The starting design is an antibody Fv that sits against a largely helical surface of its target, a helix-turn-helix DNA binding domain protein.

Target: MSDTARHPSTQHLLDLFEYEHLPEPLQAVSMPFSTLAHALADQLGDGVEMTVGLRKLLESKDAMVRHAVIQRRARGASE

Starting design: VH: EVQLVESGGGLVQPGGSLRLSCAASGFTLRKHFIHWVRQAPGKGLEWVAVVNRLLDQENYADSVKGRFTISADTSKNTAYLQMNSLRAEDTAVYYCSRHGSGSRNYMDYWGQGTLVTVSS VL: DIQMTQSPSSLSASVGDRVTITCRASQDTLGVYAWYQQKPGKAPKLLIYSASILQSGVPSRFSGSRSGTDFTLTISSLQPEDFATYYCQQLNLLRLGSTFGQGTKVEIK

Backbone model:
Amino acid sequence: MSDTARHPSTQHLLDLFEYEHLPEPLQAVSMPFSTLAHALADQLGDGVEMTVGLRKLLESKDAMVRHAVIQRRARGASE
Amino acid sequence: EVQLVESGGGLVQPGGSLRLSCAASGFTLRKHFIHWVRQAPGKGLEWVAVVNRLLDQENYADSVKGRFTISADTSKNTAYLQMNSLRAEDTAVYYCSRHGSGSRNYMDYWGQGTLVTVSS
Amino acid sequence: DIQMTQSPSSLSASVGDRVTITCRASQDTLGVYAWYQQKPGKAPKLLIYSASILQSGVPSRFSGSRSGTDFTLTISSLQPEDFATYYCQQLNLLRLGSTFGQGTKVEIK
């Protein structure tokens, strides 16, 4: 691995955007966040503000996935 | 084991039509971006089109927009490229390939290609 | 949209040589970058993704780097199996499109 590999803290955060374990409707919600996170890390590189930015994006992803879960529970309860 | 197998290539006259198939095995096609990439004899790679059925997204290179239609039948785990109004410059080996899981993967698996020849 | 300008178009080299191939994106847009190896009669094979990360199974003599819109593939010590054509690629994540460089053929000197 070359010295140009990502910093471990950046890679750790990127790993938290994995979505393949989720049910497909939630994968569809989560996947765009993973796409954006990886693109920004590639474009801007490592740094303190990259870590902060990825953390905030992860929080946004978690909220949107949670919202989708709540919606699915409401539909299942009415059915 | 992940595999992609293209079929449907052949000889066609200018203005004609042809439908290519990309049969996938070892993974669920619906969850991936499936691309068509072509290579004219002795030339480089040219991206043609992409489809993802999970996100209901598709897009085309400007050179084929309006003439080609990419699609997928998830029940058959197969993607298609419908090629209409074919021109001599469409002569190429056509590869299908996939984005791996998630946005970190690029075209990690490719088929062996199918040859399309457009000539009189 | 994005053009990927790759150079050189070909080069001749000997086993053991250090080989460098460059690629320049016409615009600095949101996208991800990769390098592929293609041997005659075969489909391309992914070498490097995210500009600098080696695909599993790729020898450590391959490396990639990025500086702005400039991308470099380096083979530190060329081996007989490395004589092939190499392509850079940009995947545009906003429009879901892709562009390849013109290719660099690495030949035996």
């Amino acid at each position: 691995m070359s010295d140009t590999a990502r910093h471990p803290s950046t890679q750790h955060l990127l790993d938290l955007f994995e979505y393949e374990h989720l049910p497909e409707p939630l994968q569809a919600v989560s996947m765009p966040f993973s796409t954006l996170a990886h693109a920004l890390a590639d474009q801007l590189g490592d740094g303190v503000e990259m870590t902060v930015g990825l953390r905030k994006l992860l929080e946004s992803k978690d909220a949107m996935v949670r919202h989708a879960v709540i919606q699915r529970r409401a539909r299942g309860a009415s059915e | 084991e992940v595999q992609l197998v293209e079929s449907g290539g052949g000889l066609v006259q200018p203005g004609g039509s042809l439908r290519l198939s990309c049969a996938a095995s070892g993974f669920t096609l619906r969850k991936h971006f499936i691309h068509w990439v072509r290579q004219a004899p002795g030339k480089g790679l040219e991206w043609v089109a992409v489809v993802n059925r999970l996100l209901d997204q598709e897009n085309y290179a400007d050179s084929v927009k309006g003439r080609f239609t990419i699609s997928a039948d998830t029940s058959k785990n197969t993607a298609y490229l419908q090629m209409n109004s074919l021109r001599a410059e469409d002569t190429a080996v056509y590869y299908c390939s996939r984005h791996g899981s998630g946005s970190r993967n690029y075209m990690d698996y490719w088929g062996q290609g199918t040859l399309v020849t457009v000539s009189s | 949209d994005i053009q990927m300008t790759q150079s050189p178009s070909s080069l001749s080299a000997s086993v053991g040589d250090r080989v460098t191939i460059t690629c320049r994106a016409s615009q600095d847009t949101l996208g991800v970058y990769a390098w592929y190896q293609q041997k005659p009669g075969k489909a391309p094979k992914l070498l490097i993704y995210s500009a600098s990360i080696l695909q599993s199974g790729v020898p450590s003599r391959f490396s990639g780097s990025r500086s702005g819109t400039d991308f470099t593939l380096t083979i530190s010590s060329l081996q007989p199996e490395d004589f092939a054509t190499y392509y850079c690629q940009q995947l545009n994540l906003l429009r879901l499109g892709s562009t390849f460089g013109q290719g660099t053929k690495v030949e035996i000197k």

H: and L: mark the antibody's heavy and light chains, each numbered sequentially; target residues have no prefix. H:R30 forms a salt bridge with E24, which H:K31 also touches, while H:L54 and H:L55 cover the helix from E24 to M31. Farther along, L:L93 meets T35, L:L30 rests on A39 and L40, and L:S50 hydrogen-bonds to D42. Nothing here was measured: the structures and outcomes are all computed predictions.

Each candidate is compared with its parent, the best design so far.

H:L54, in CDR-H2, lies against E24, Q27 and A28. What happens with H:L54→V?

Prediction: The mutation is expected to hurt, and the parent stays. No reliable pose emerges, so contacts cannot explain why, though valine may be too short to reach the helix.

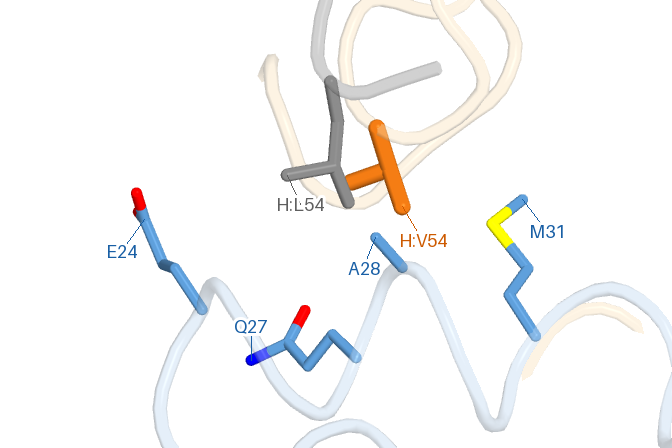
H:L54→V, with the old side chain gray, the new one orange, and target residues E24, Q27, A28 and M31 blue. In every panel, a dashed line is a polar contact in that particular model; the text follows the consensus of the predictions, so the two can differ.

L:V32, in CDR-L1, only grazes D42. What does L:V32→F do?

Prediction: It is predicted to boost binding, and this candidate becomes the parent. The ring lies against T35, H38 and A39, probably filling space valine left empty. Elsewhere, L:R66 reaches Q43 and L:L93 reaches L36.

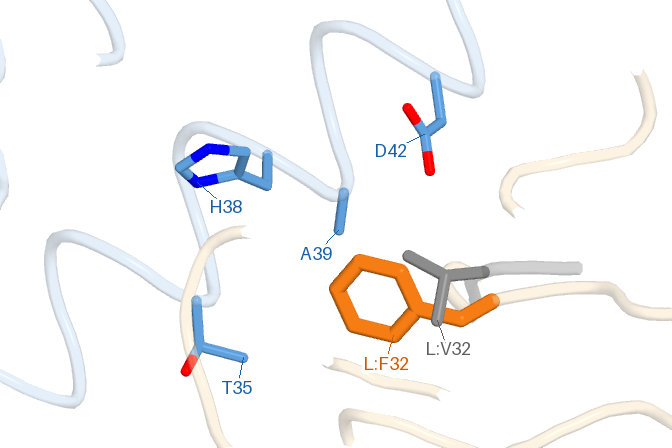
L:V32→F beside T35, H38, A39 and D42.

H:L54 now touches M31 as well as E24, Q27 and A28. How does H:L54→M fare?

Prediction: Little change is expected, so leucine stays. Methionine keeps all but E24, and L:L93 loses L36. Unlike valine, it may be long enough to stand in for leucine.

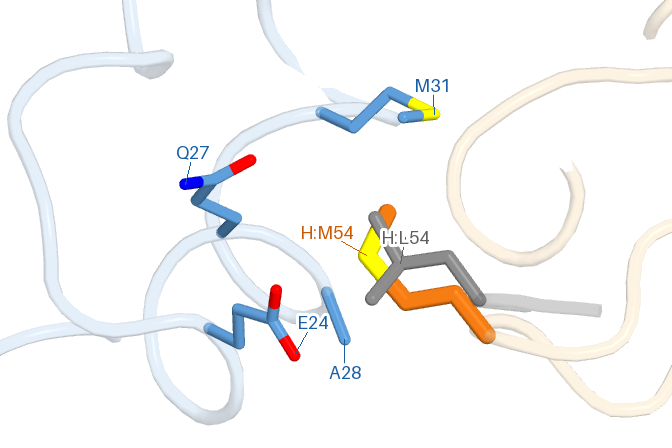
H:L54→M with E24, Q27, A28 and M31.

Framework residue L:Y49 has no steady target contact, while L:L93, in CDR-L3, touches T35 and L36. What about L:Y49→F with L:L93→F?

Prediction: Binding is predicted to hold level, and neither is kept. L:F49 remains unengaged; L:F93 adds A39, but L:R66 loses Q43, perhaps an even trade.

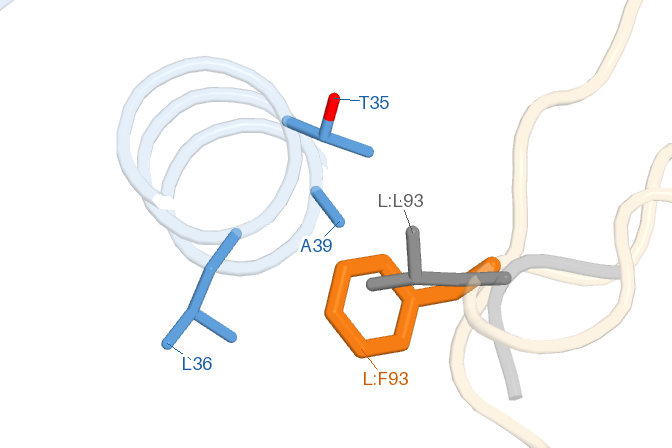
L:L93→F near T35, L36 and A39.

In CDR-H3, H:S101 touches Y19 and M31 and hydrogen-bonds to T35. In CDR-L2, L:S50 bonds to D42. What follows from H:S101→N plus L:S50→R?

Prediction: The pair is expected to make little difference and is set aside. Asparagine retains only Y19. Arginine forms a salt bridge with D42 but also presses against positively charged R6, and the L:R66–Q43 and L:L93–L36 contacts disappear. Gains and losses may cancel.

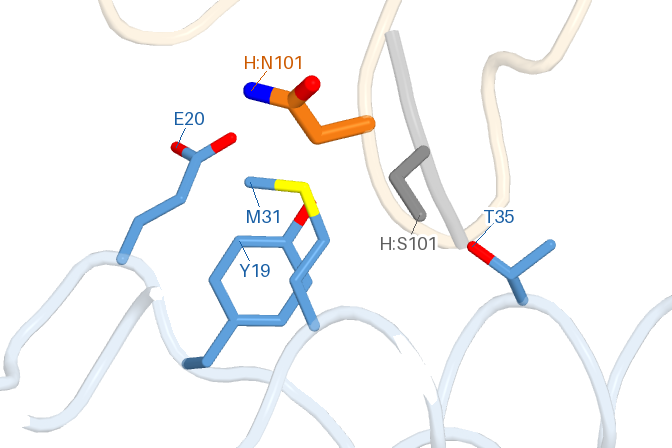
H:S101→N among Y19, E20, M31 and T35.

L:L54, in CDR-L2, makes no lasting contact with the target. Does L:L54→F matter?

Prediction: No appreciable effect is expected, and the parent stands. Phenylalanine finds no partner either, which probably explains the indifference.

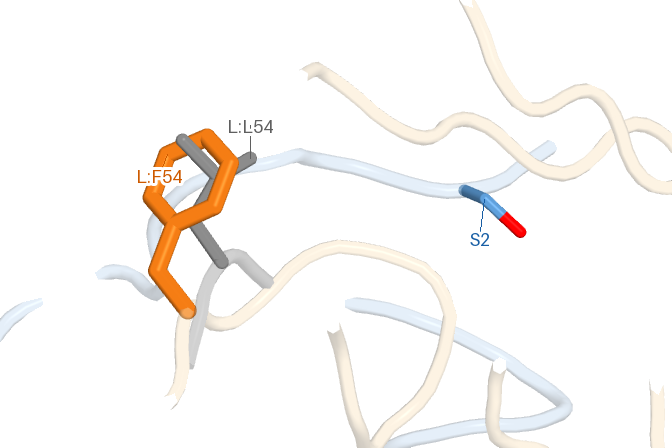
L:L54→F, shown with target residue S2.

L:I53, in CDR-L2, just brushes T4, and L:L93 rests on T35 and L36. What comes of L:I53→R with L:L93→V?

Prediction: Together they are expected to help, and both carry forward. Yet arginine sits near the like charge of R6, and valine keeps only T35. The contacts do not explain this gain, and neither mutation can claim it alone.

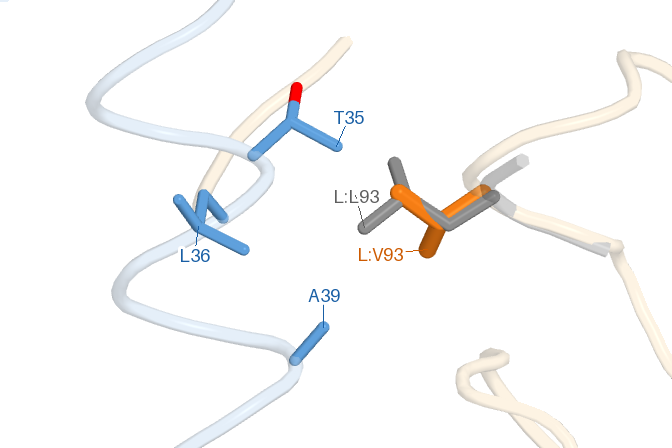
L:L93→V beside T35, L36 and A39.

Neither H:H32 in CDR-H1 nor H:G100 in CDR-H3 steadily touches the target. What do H:H32→Y and H:G100→R do?

Prediction: This candidate is predicted to boost binding and becomes the parent. H:R100 lies against Y19, forms a salt bridge with E20 and hydrogen-bonds to Q27, while the H:G102 backbone gains a bond to T35. A long, positive side chain plausibly suits this aromatic and acidic patch. H:Y32 has no steady contact but could contribute indirectly.

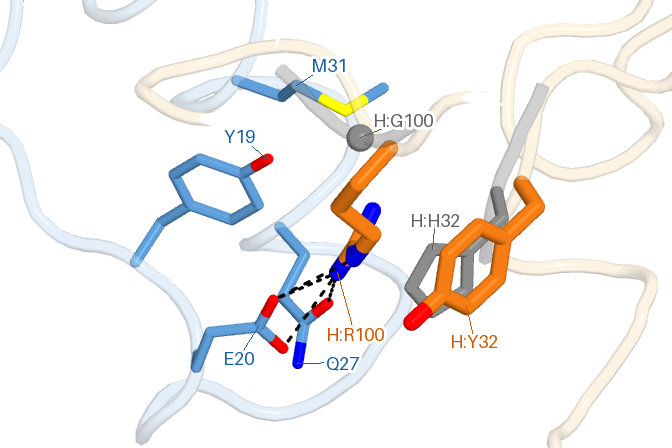
H:G100→R and H:H32→Y with Y19, E20, Q27 and M31.

H:L55, in CDR-H2, covers A28 and M31, and L:R53 lies near R6. How about H:L55→R with L:R53→K?

Prediction: Modelled binding scarcely moves, so neither is adopted. H:R55 keeps leucine's contacts, adds P32 and bonds to the A28 backbone; H:F33 and H:L54 pick up M31. Lysine leaves the like-charge pairing with R6 in place. The cost of partly burying arginine may offset the added contacts.

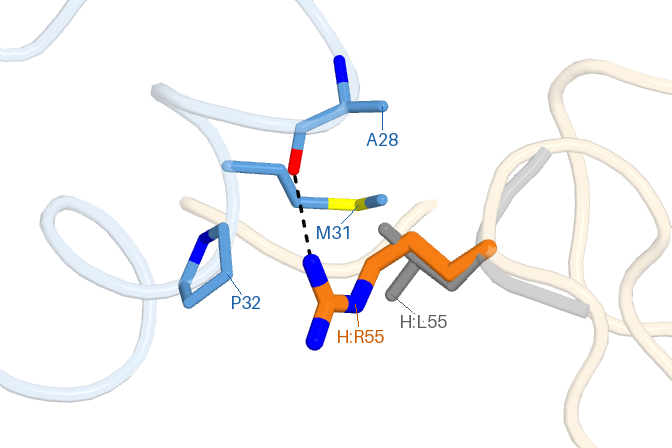
H:L55→R near A28, M31 and P32.

H:K31, in CDR-H1, leans on E24. H:S103, in CDR-H3, hydrogen-bonds to E18 and touches H38. What would you expect of H:K31→Q plus H:S103→R?

Prediction: They are expected neither to help nor to hurt, and the parent remains. Glutamine adds a hydrogen bond to E24, and arginine forms a salt bridge with E18 while keeping H38. H:R100 settles against E20 and the H:S101 backbone bonds to Y19, but H:G102 loses T35. This may largely exchange one set of polar contacts for another.

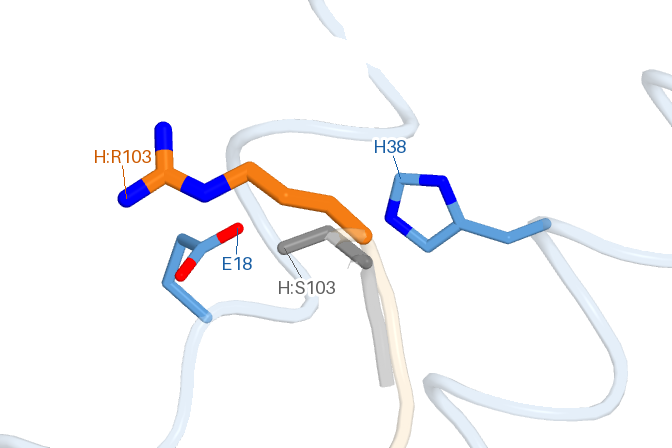
H:S103→R beside E18 and H38.

H:G102, in CDR-H3, bonds to T35 through its backbone. What does the added methyl group of H:G102→A do?

Prediction: It is predicted to diminish binding, so glycine stays. Alanine touches Y19, H:F33 meets M31 and H:R100 nestles against E20, but the T35 bond is gone. The loop may need glycine's flexibility or small size to make it.

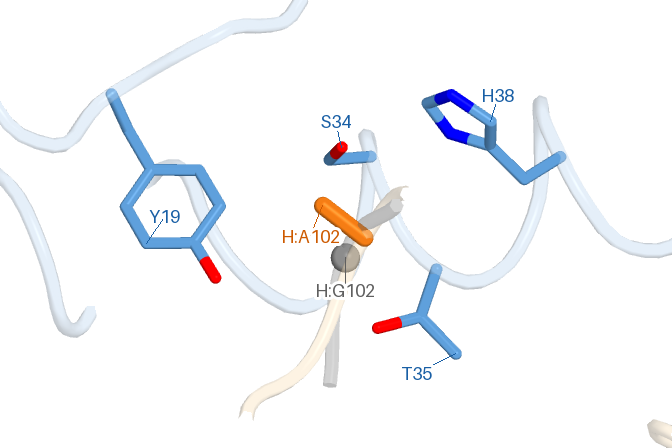
H:G102→A among Y19, S34, T35 and H38.

H:F33, in CDR-H1, grazes M31, while H:S101 touches M31 and bonds to T35. Where do H:F33→Y and H:S101→L lead?

Prediction: The pair is expected to hurt badly and is dropped. Tyrosine has no steady contact. Leucine keeps M31 and gains a backbone bond to Y19 but loses T35. Although H:R100 now presses on E20, both it and H:L54 lose Q27, and H:K31 loses E24. Extra bulk at either position may displace the heavy-chain loops.

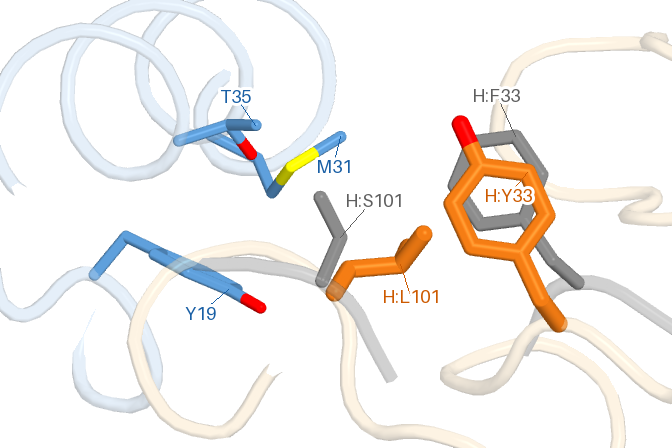
H:S101→L and H:F33→Y with Y19, M31 and T35.

H:R100 engages Y19, E20 and Q27, and L:F32 covers T35, H38 and A39. What is the effect of H:R100→G with L:F32→T?

Prediction: This combination is predicted to diminish binding, and the parent is retained. Glycine makes no steady contact, and threonine merely brushes D42. Both large side chains probably matter, though their shares cannot be separated here.

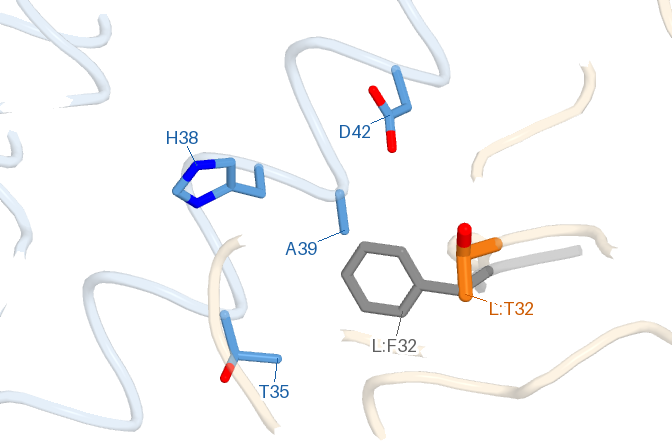
L:F32→T near T35, H38, A39 and D42.

H:S101 still touches M31 and hydrogen-bonds to T35. What about H:S101→G?

Prediction: The mutation is expected to help, and it is kept. Glycine gives up serine's contacts and bonds to Y19 through its backbone, while H:F33 settles onto M31. The leucine candidate made that backbone bond too, so extra room or flexibility is the likelier explanation.

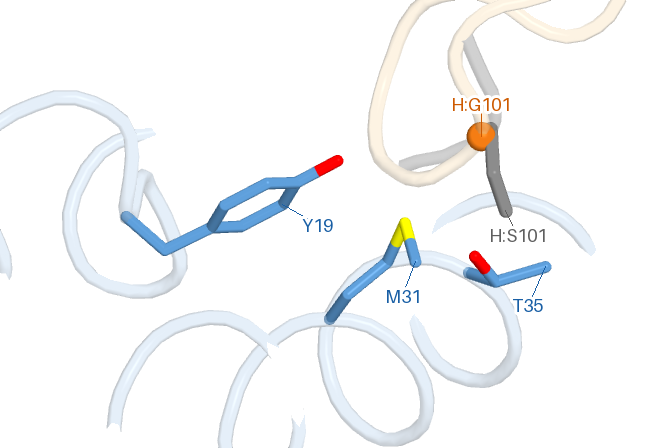
H:S101→G beside Y19, M31 and T35.

H:R104, in CDR-H3, forms a salt bridge with E20. How does H:R104→F fare?

Prediction: Binding is predicted to stay about the same, and arginine remains. Phenylalanine has no steady contact, suggesting the bridge adds little, perhaps because H:R100 also pairs with E20.

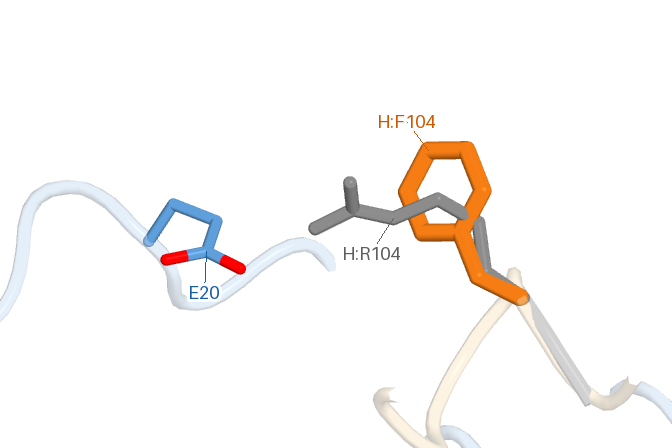
H:R104→F, shown with E20.

The best design overall is the H:S101→G candidate, which also carries H:H32→Y, H:G100→R, L:V32→F, L:I53→R and L:L93→V. Together these are predicted to boost binding greatly over the start, with a confidently modelled interface.

Final design: VH: EVQLVESGGGLVQPGGSLRLSCAASGFTLRKYFIHWVRQAPGKGLEWVAVVNRLLDQENYADSVKGRFTISADTSKNTAYLQMNSLRAEDTAVYYCSRHRGGSRNYMDYWGQGTLVTVSS VL: DIQMTQSPSSLSASVGDRVTITCRASQDTLGFYAWYQQKPGKAPKLLIYSASRLQSGVPSRFSGSRSGTDFTLTISSLQPEDFATYYCQQLNVLRLGSTFGQGTKVEIK

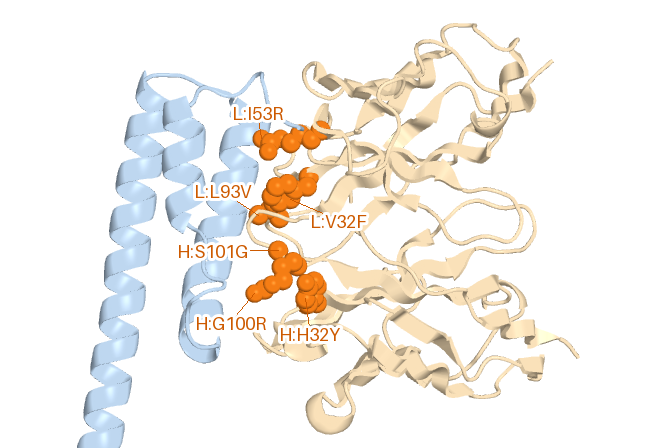
The final complex, with the target pale blue, the binder pale orange and side chains that differ from the start as orange spheres.

So what does this target want? The predictions favor an aromatic ring at L:32 against T35, H38 and A39, and leucine or similarly long methionine at H:54 along Q27 and A28. In CDR-H3 they favor arginine at H:100 for Y19, E20 and Q27, though it was only changed alongside other mutations, followed by glycines at H:101 and H:102, whose backbones bond to Y19 and T35. They also favor L:R53 and L:V93 as a pair, for unclear reasons. Around these, H:R30, H:S103 and L:S50 supply polar partners for E24, E18 and D42, while H:F33, H:L55 and L:L30 cover hydrophobic parts of the helix.

The predictions argue against valine at H:54, alanine at H:102, enlarging H:33 and H:101 together, and shrinking H:100 and L:32 together. Nor do they reward every new contact: candidates adding salt bridges to D42 or E18 are expected to bind no better than their parents.